Engineer: How does a nanobody grip a surface where exposed tyrosines and small hydrophobic patches lie among charged side chains? That is the problem on UPF0125 protein HAPS_0712, from Gammaproteobacteria.

The target sequence is: MVSDTQKIVVEVIYAYPEKYFYKKMELDNPLSIQNVILQSGVLQKHTEIDLRENKVGVFSRPAKLTDMVENGDRIEIYRPLIADPKEIRRKRAEEQKK

The starting nanobody is: DVQLVESGGGLVQAGGSLGLSCAASGTSISSGFAGWYRQAPGKQREMVATSITADRTSYADSAKGRFTISRDNAKNTVYLQMNSLKPEDTAVYYCNYFRLGAYSGDGNYWGQGTQVTVSS

This is the structural model for those sequences.
């Protein structure tokens, strides 16, 4: 592949109903999922996101932050899983305020 | 029990137009993102258009100015109007719905696809 550089078009979404995030990004070169997320601005806009807590995927397939994106990928940041019963009750109370 | 059913695909000559629809059942499309993706043989799937809200959309550069995504929440249907079609638009077109609020990828739904073939 010489001189014919194709843009890599990806989407970044955050799956929180009323405070969702959506951004389409055009990349000149492949980036890791982590770098795409960092460059999208989603972490600045949604400070509650912690990539150790929030699972990520590409079209419902679990993904690693070190995976390289491909054209057409949609990177999905899900709501955190809660294993602690106290955290579950707290999160449910927070959800009910909305 | 969520189903997405695409229709409107077919064979069309270059320069022609084609309208796709995607009827959803088992969920309301107002609770998430609805979009169109396409895949040609031997190529990666690519985004064509995403309806983010009733007033906010995103298009691939290859679709801008030629394609229009819209949604009708009352009919629970998303549409893709394709004008000025080119042979390069030949692909299977898939409807996608992503329900907001998922803790994992299980809020993601796909139709079976509809073939669009643009002859030169």
């Amino acid at each position: 592949m010489v001189s014919d550089t194709q843009k890599i078009v990806v989407e970044v979404i955050y799956a929180y109903p009323e405070k969702y995030f959506y951004k389409k990004m055009e990349l000149d070169n492949p980036l890791s999922i982590q770098n795409v997320i960092l460059q999208s601005g989603v972490l600045q806009k949604h400070t509650e996101i912690d990539l150790r807590e929030n699972k990520v995927g590409v079209f419902s397939r679990p993904a690693k932050l070190t995976d390289m994106v491909e054209n057409g990928d949609r990177i999905e940041i899900y709501r955190p899983l809660i294993a602690d019963p106290k955290e579950i009750r707290r999160k449910r109370a927070e959800e009910q305020k909305k | 029990d969520v189903q997405l059913v695409e229709s409107g695909g077919g064979l069309v000559q270059a320069g022609g137009s084609l309208g796709l629809s995607c009827a959803a059942s088992g969920t309301s499309i107002s609770s998430g993102f609805a979009g169109w993706y396409r895949q040609a043989p031997g190529k990666q799937r690519e985004m064509v258009a995403t309806s983010i809200t009733a007033d906010r959309t995103s298009y691939a550069d290859s679709a801008k100015g030629r394609f229009t995504i819209s949604r009708d929440n009352a009919k629970n249907t998303v549409y893709l109007q394709m004008n000025s079609l080119k042979p390069e638009d030949t692909a299977v077109y898939y409807c996608n719905y992503f329900r907001l609020g998922a803790y994992s990828g299980d809020g993601n739904y796909w139709g079976q696809g509809t073939q669009v073939t643009v002859s030169s």

Analyst: It has to cover the nonpolar patches while giving the polar groups beside them partners. All structures here are models, so every effect on binding is a prediction. Numbering is sequential along each chain, with no antibody scheme. Each trial mutates the best binder so far, the parent sequence, and is compared with it.

Engineer: What does F33I do in CDR1?

Analyst: It is predicted to bind more tightly and becomes the parent sequence. Phe33 lies against target Ile13, Tyr20 and Tyr22, while the smaller isoleucine keeps only Ile13. A branched aliphatic side chain may fit better here, though the contacts alone don't explain the gain.

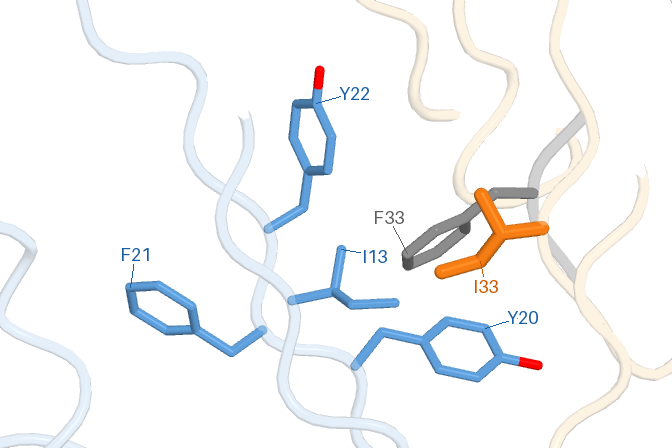
F33I near target Ile13, Tyr20 and Tyr22, with the old side chain gray, the new one orange and target residues blue. In every panel, a dashed line is a polar contact in that particular model; the text goes by what most predictions agree on, which may be fewer bonds.

Engineer: And S104P, in CDR3?

Analyst: Computed binding goes down, so it is dropped. Serine only grazes target Tyr78, whereas proline nestles against target Lys55, Tyr78 and Leu81. However, binder Gly105 loses its backbone hydrogen bond to target Ser60. In this parent sequence, the rigid ring may cost the loop more than it adds.

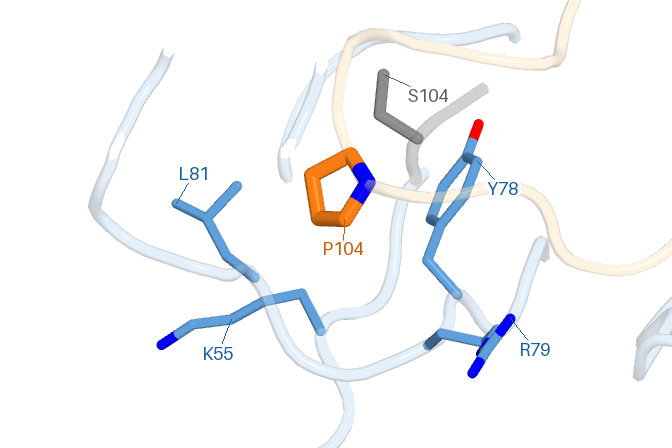
S104P beside target Lys55, Tyr78 and Leu81.

Engineer: What about S31G+S58K+N96H+N108T?

Analyst: That variant is far less likely to bind, by the model, and is discarded without a reliable pose. In the parent sequence, Ser31 has no steady partner, Ser58 hydrogen-bonds to target Tyr22, Asn96 hydrogen-bonds to target Arg74, and Asn108 rests on target Phe59 and Ser60. Several contacts are at stake, so no single mutation can be blamed.

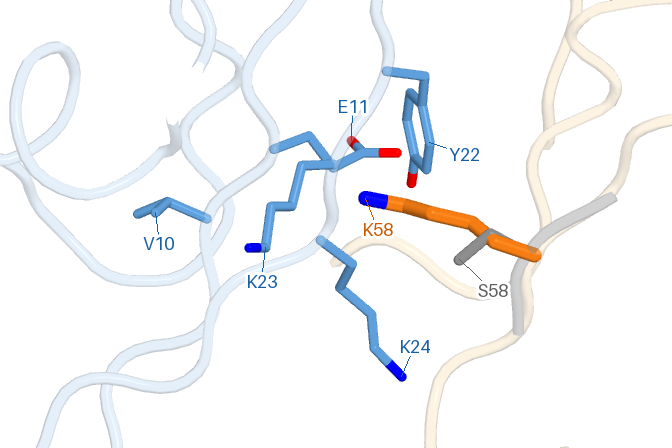
S58K, laid onto the parent's pose, near target Tyr22 and Lys24.

Engineer: How does S58I+Y103F fare?

Analyst: It comes out far behind in the prediction and is not kept. Ile58 still touches target Tyr22 but cannot hydrogen-bond to it. Phe103 lies along target Arg79, Pro80 and Leu81, without tyrosine's bond to target Asp84. Both mutations remove a hydroxyl, which may matter, but their effects can't be separated.

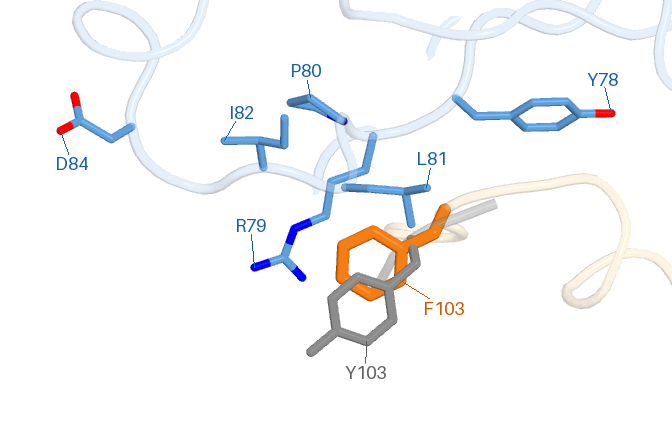
Y103F among target Arg79, Pro80, Leu81 and Asp84.

Engineer: What happens with N96D+A102W in CDR3?

Analyst: The pair is predicted to destabilize the complex greatly and is set aside. Asp96 turns a hydrogen bond with target Arg74 into a salt bridge, while Trp102, like alanine, only brushes target Arg79. The large ring finds no new packing, but the contacts don't account for such a loss.

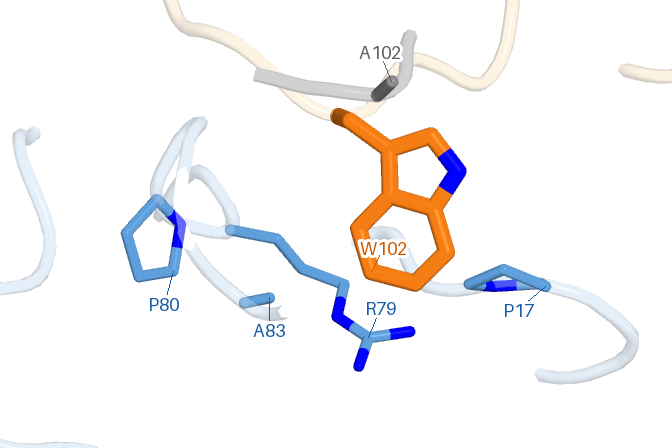
A102W near target Pro17, Arg79 and Pro80.

Engineer: And I52F+A54D+S58D+S104P?

Analyst: Computed binding goes up, and all four are carried forward. In CDR2, Phe52 takes over isoleucine's packing against target Tyr20 and Tyr22. Asp54 hydrogen-bonds to Tyr20, where alanine had no steady contact, and Asp58 trades its hydrogen bond to Tyr22 for a salt bridge with target Lys24. Pro104 again meets target Lys55, Tyr78 and Leu81. Since proline alone is unfavorable, it either depends on this context or is outweighed by the rest.

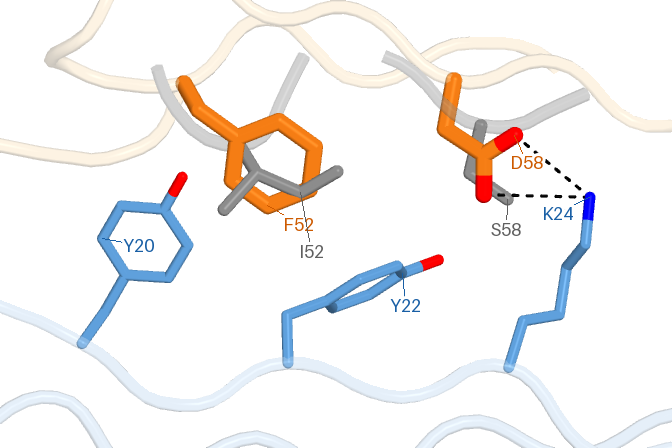
I52F and S58D beside target Tyr20, Tyr22 and Lys24.

Engineer: What does D54I+Y103Q do?

Analyst: It is predicted to bind more weakly, so the parent sequence stands. Ile54 loses aspartate's hydrogen bond and packing with target Tyr20. Gln103 gives up tyrosine's hydrogen bond to target Arg79 but reaches the backbone of target Pro80. Losing the Tyr20 contact is a plausible cost, though it isn't isolated.

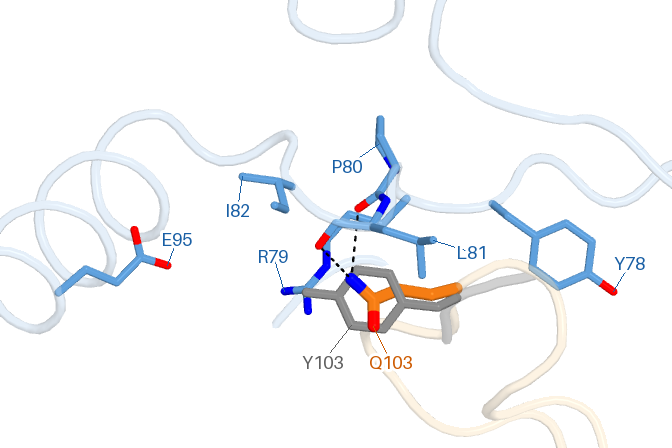
Y103Q beside target Arg79, Pro80 and Leu81.

Engineer: How about D54I+N96D+G101M+A102L?

Analyst: The variant falls far behind in the prediction, has no dependable pose and is dropped. In the parent sequence, Gly101 pairs backbone to backbone with target Ala15 and Tyr16, and Ala102 does so with target Arg79. Larger side chains could obstruct that close approach, although the bonds from binder positions 54 and 96 are also at risk.

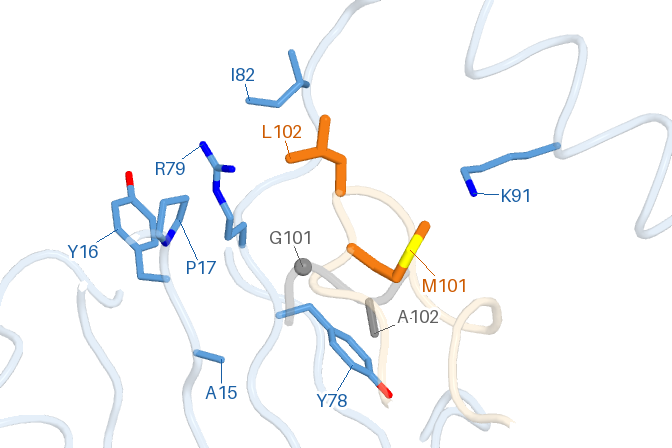
G101M and A102L near target Ala15, Tyr16, Tyr78 and Arg79.

Engineer: And F52L+D58M+N96L+P104M?

Analyst: By the model it is much less likely to bind, and it is not kept. With no trustworthy pose, only the old contacts are informative. Methionine and leucine cannot reproduce the polar bonds from Asp58 to target Lys24 and from Asn96 to target Arg74. The rings covering target Tyr20, Tyr22 and Tyr78 disappear too.

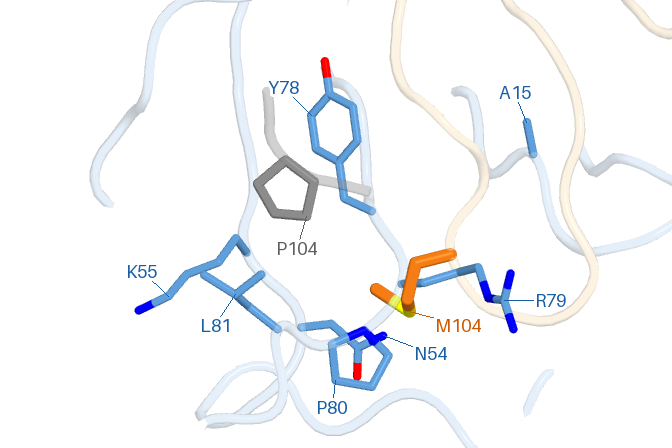
P104M, laid onto the parent's pose, near target Lys55, Tyr78 and Leu81.

Engineer: What comes of R56V+Y59Q in CDR2?

Analyst: Computed binding is about unchanged, and so the parent sequence stays. Val56 loses arginine's hydrogen bond to target Tyr20, while Gln59 keeps the backbone bond to target Lys24. Neither original side chain seems essential, though a new hydrogen bond from binder Asp58 to target Tyr22 may compensate.

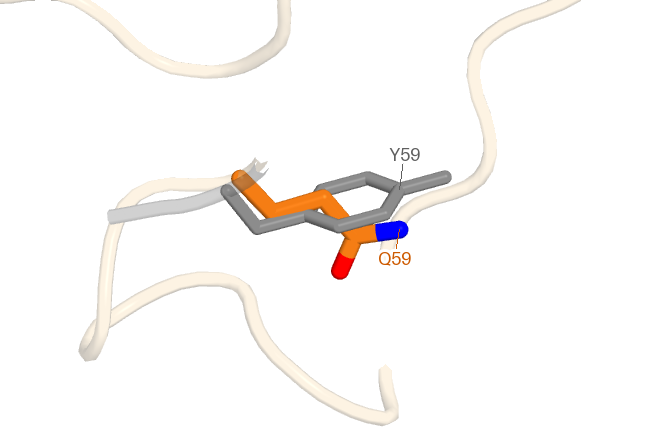
Y59Q, with no target residue close enough to be drawn.

Engineer: What does D58T do?

Analyst: It comes out roughly level in the prediction, and aspartate is retained. Threonine still rests on target Tyr22 but forms no salt bridge with target Lys24. That bridge apparently adds little, perhaps because water competes for both charges.

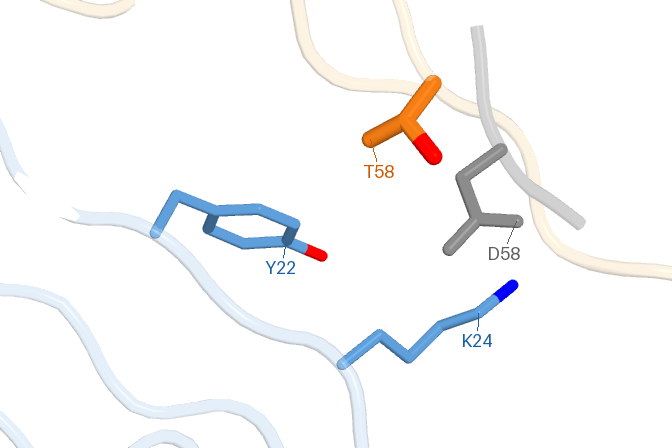
D58T beside target Tyr22 and Lys24.

Engineer: And L100R, in CDR3?

Analyst: Computed binding goes down sharply, so leucine stays. Leu100 lies against target Ala15, Glu18 and Lys19. Arginine shifts to target Pro17 and Glu18, bonding to the Pro17 backbone without forming a salt bridge. That probably repays too little for the lost nonpolar cover and a positive charge near Lys19.

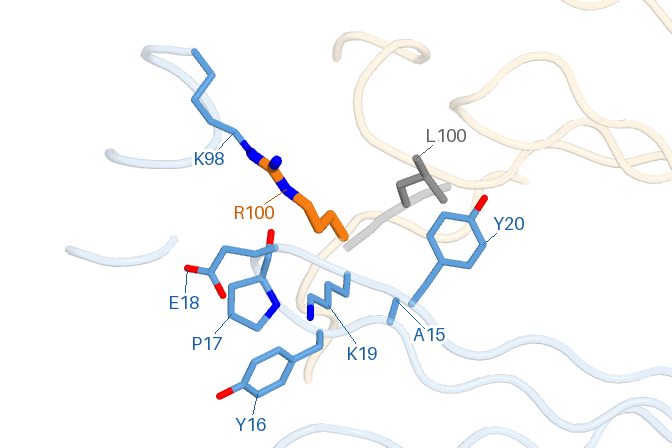
L100R beside target Ala15, Pro17, Glu18 and Lys19.

Engineer: How does I33D+L100F turn out?

Analyst: It is predicted to bind far more weakly, yields no credible pose and is discarded. Aspartate puts a charge where Ile33 contacts target Ile13 and Tyr20, and phenylalanine may be too bulky for leucine's place by target Ala15. Either could be responsible.

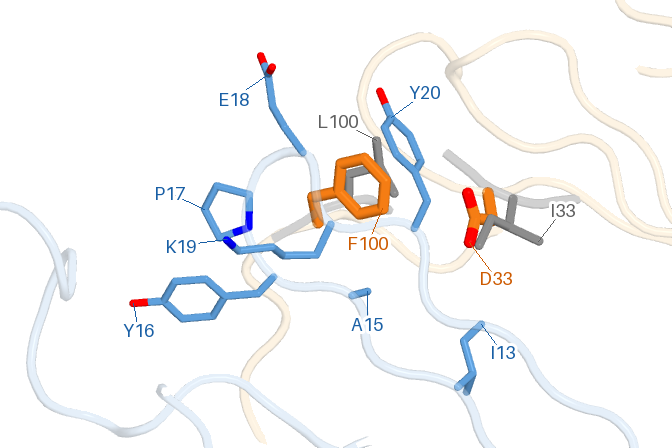
I33D and L100F near target Ile13, Ala15, Lys19 and Tyr20.

Engineer: What about A102G?

Analyst: This mutation is predicted to destabilize the complex and is not adopted. Ala102 presses against target Tyr78 and shares a backbone hydrogen bond with target Arg79, while glycine only skims them. The methyl group probably both provides packing and steadies the loop.

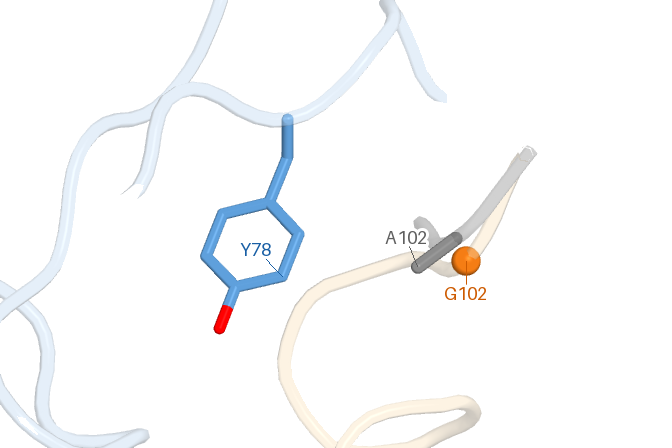
A102G beside target Tyr78.

Engineer: And N96D by itself?

Analyst: It comes out behind in the prediction, so asparagine remains. Aspartate gains the salt bridge to target Arg74, but binder Asn108 loses its hydrogen bonds to target Glu76 and Tyr78. The added charge seems to disturb a polar network that the neutral amide supports.

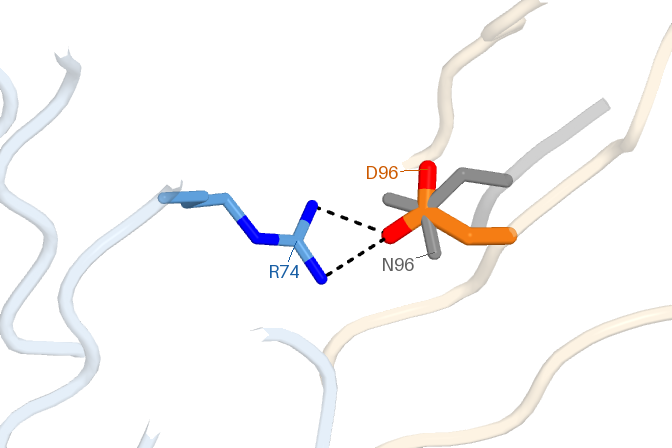
N96D beside target Arg74.

Engineer: What does Y59L do?

Analyst: Computed binding hardly moves, and the parent sequence is unchanged. Leucine keeps the hydrogen bond to target Lys24, as glutamine does. That bond comes from the binder's backbone, which probably explains the tolerance.

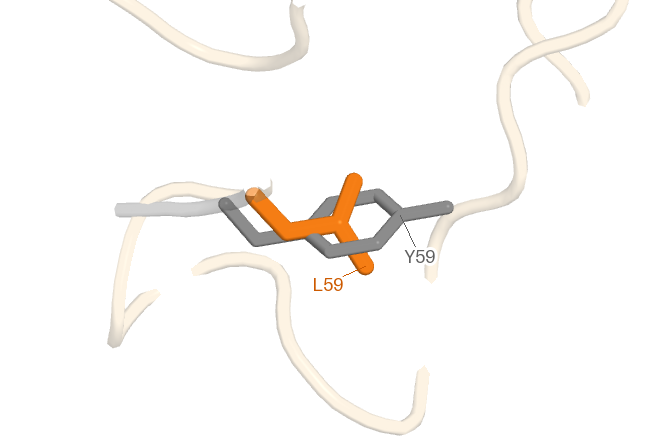
Y59L, with no target residue near enough to be shown.

Engineer: How does F98L+Y103R fare in CDR3?

Analyst: It is more likely to bind, by the model, and becomes the parent sequence. Leu98 keeps target Ile13 and Ala15 but releases target Glu76 and Tyr78, and binder Asn108 now packs against Tyr78. Arg103 lies along target Arg79 despite their like charges, replacing tyrosine's hydrogen bond to it with one to the target Pro80 backbone. Neither mutation can be credited alone.

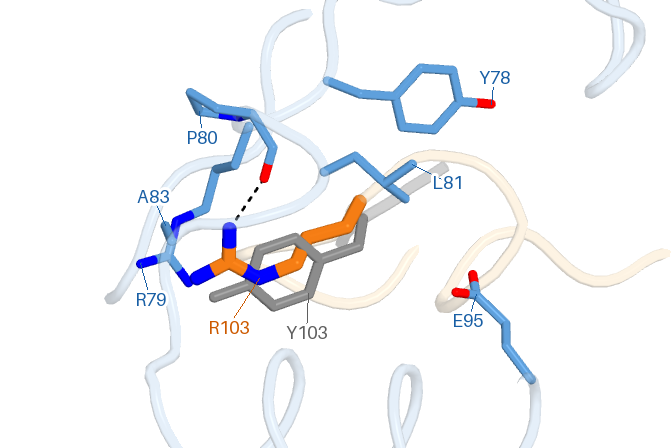
Y103R beside target Arg79, Pro80 and Leu81.

Engineer: And R56K+R103P?

Analyst: Computed binding goes down steeply, and both are dropped. Position 56 scarcely reaches target Tyr20 with either residue. Pro103 loses the bond to target Pro80, and neighboring binder Ala102 loses its packing on target Tyr78 and its backbone bond to target Arg79. Proline distorting the loop is the likelier cause, though it is not tested alone.

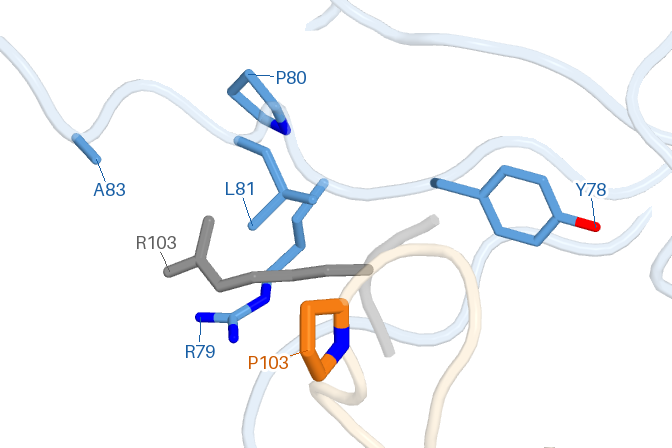
R103P near target Arg79, Pro80 and Leu81.

Engineer: Which design is best overall?

Analyst: The one carrying F33I+I52F+A54D+S58D+F98L+Y103R+S104P. It comes out far ahead of the start in the prediction, with a confidently modelled interface.

Its sequence is: DVQLVESGGGLVQAGGSLGLSCAASGTSISSGIAGWYRQAPGKQREMVATSFTDDRTDYADSAKGRFTISRDNAKNTVYLQMNSLKPEDTAVYYCNYLRLGARPGDGNYWGQGTQVTVSS

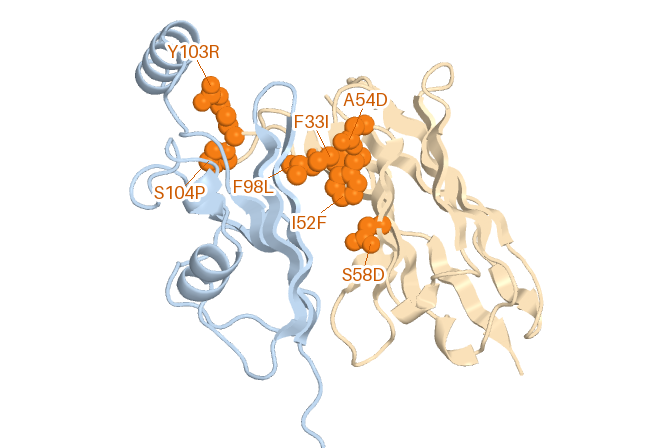
The final complex, with the target pale blue, the binder pale orange and the side chains that differ from the start as orange spheres.

Engineer: So what does this target want from a binder?

Analyst: The predictions favor moderate-sized aliphatic side chains at binder positions 33, 98 and 100, covering target Ile13, Ala15 and the loop around Lys19. Phe52 and Asp54 engage the target's exposed tyrosines, though their support comes from combined mutations. Binder positions 56 and 59 tolerate the replacements valine and glutamine, and 58 accepts either aspartate or threonine.

In CDR3, the favored pattern is Gly101 and Ala102 bonding to the target's backbone, followed by Arg103 reaching target Pro80, with Pro104 supported only in combination. Neutral Asn96 and Asn108 bond to target Arg74 and Glu76, while the binder's framework residues Tyr37 and Trp110 cover target Phe59.

The predictions argue against aspartate at binder position 96, arginine at 100 and glycine at 102. Less directly, they discourage charge at 33, bulk at 101 and 102, and proline at 103. On this surface, preserving close packing and backbone hydrogen bonds appears to matter more than adding salt bridges.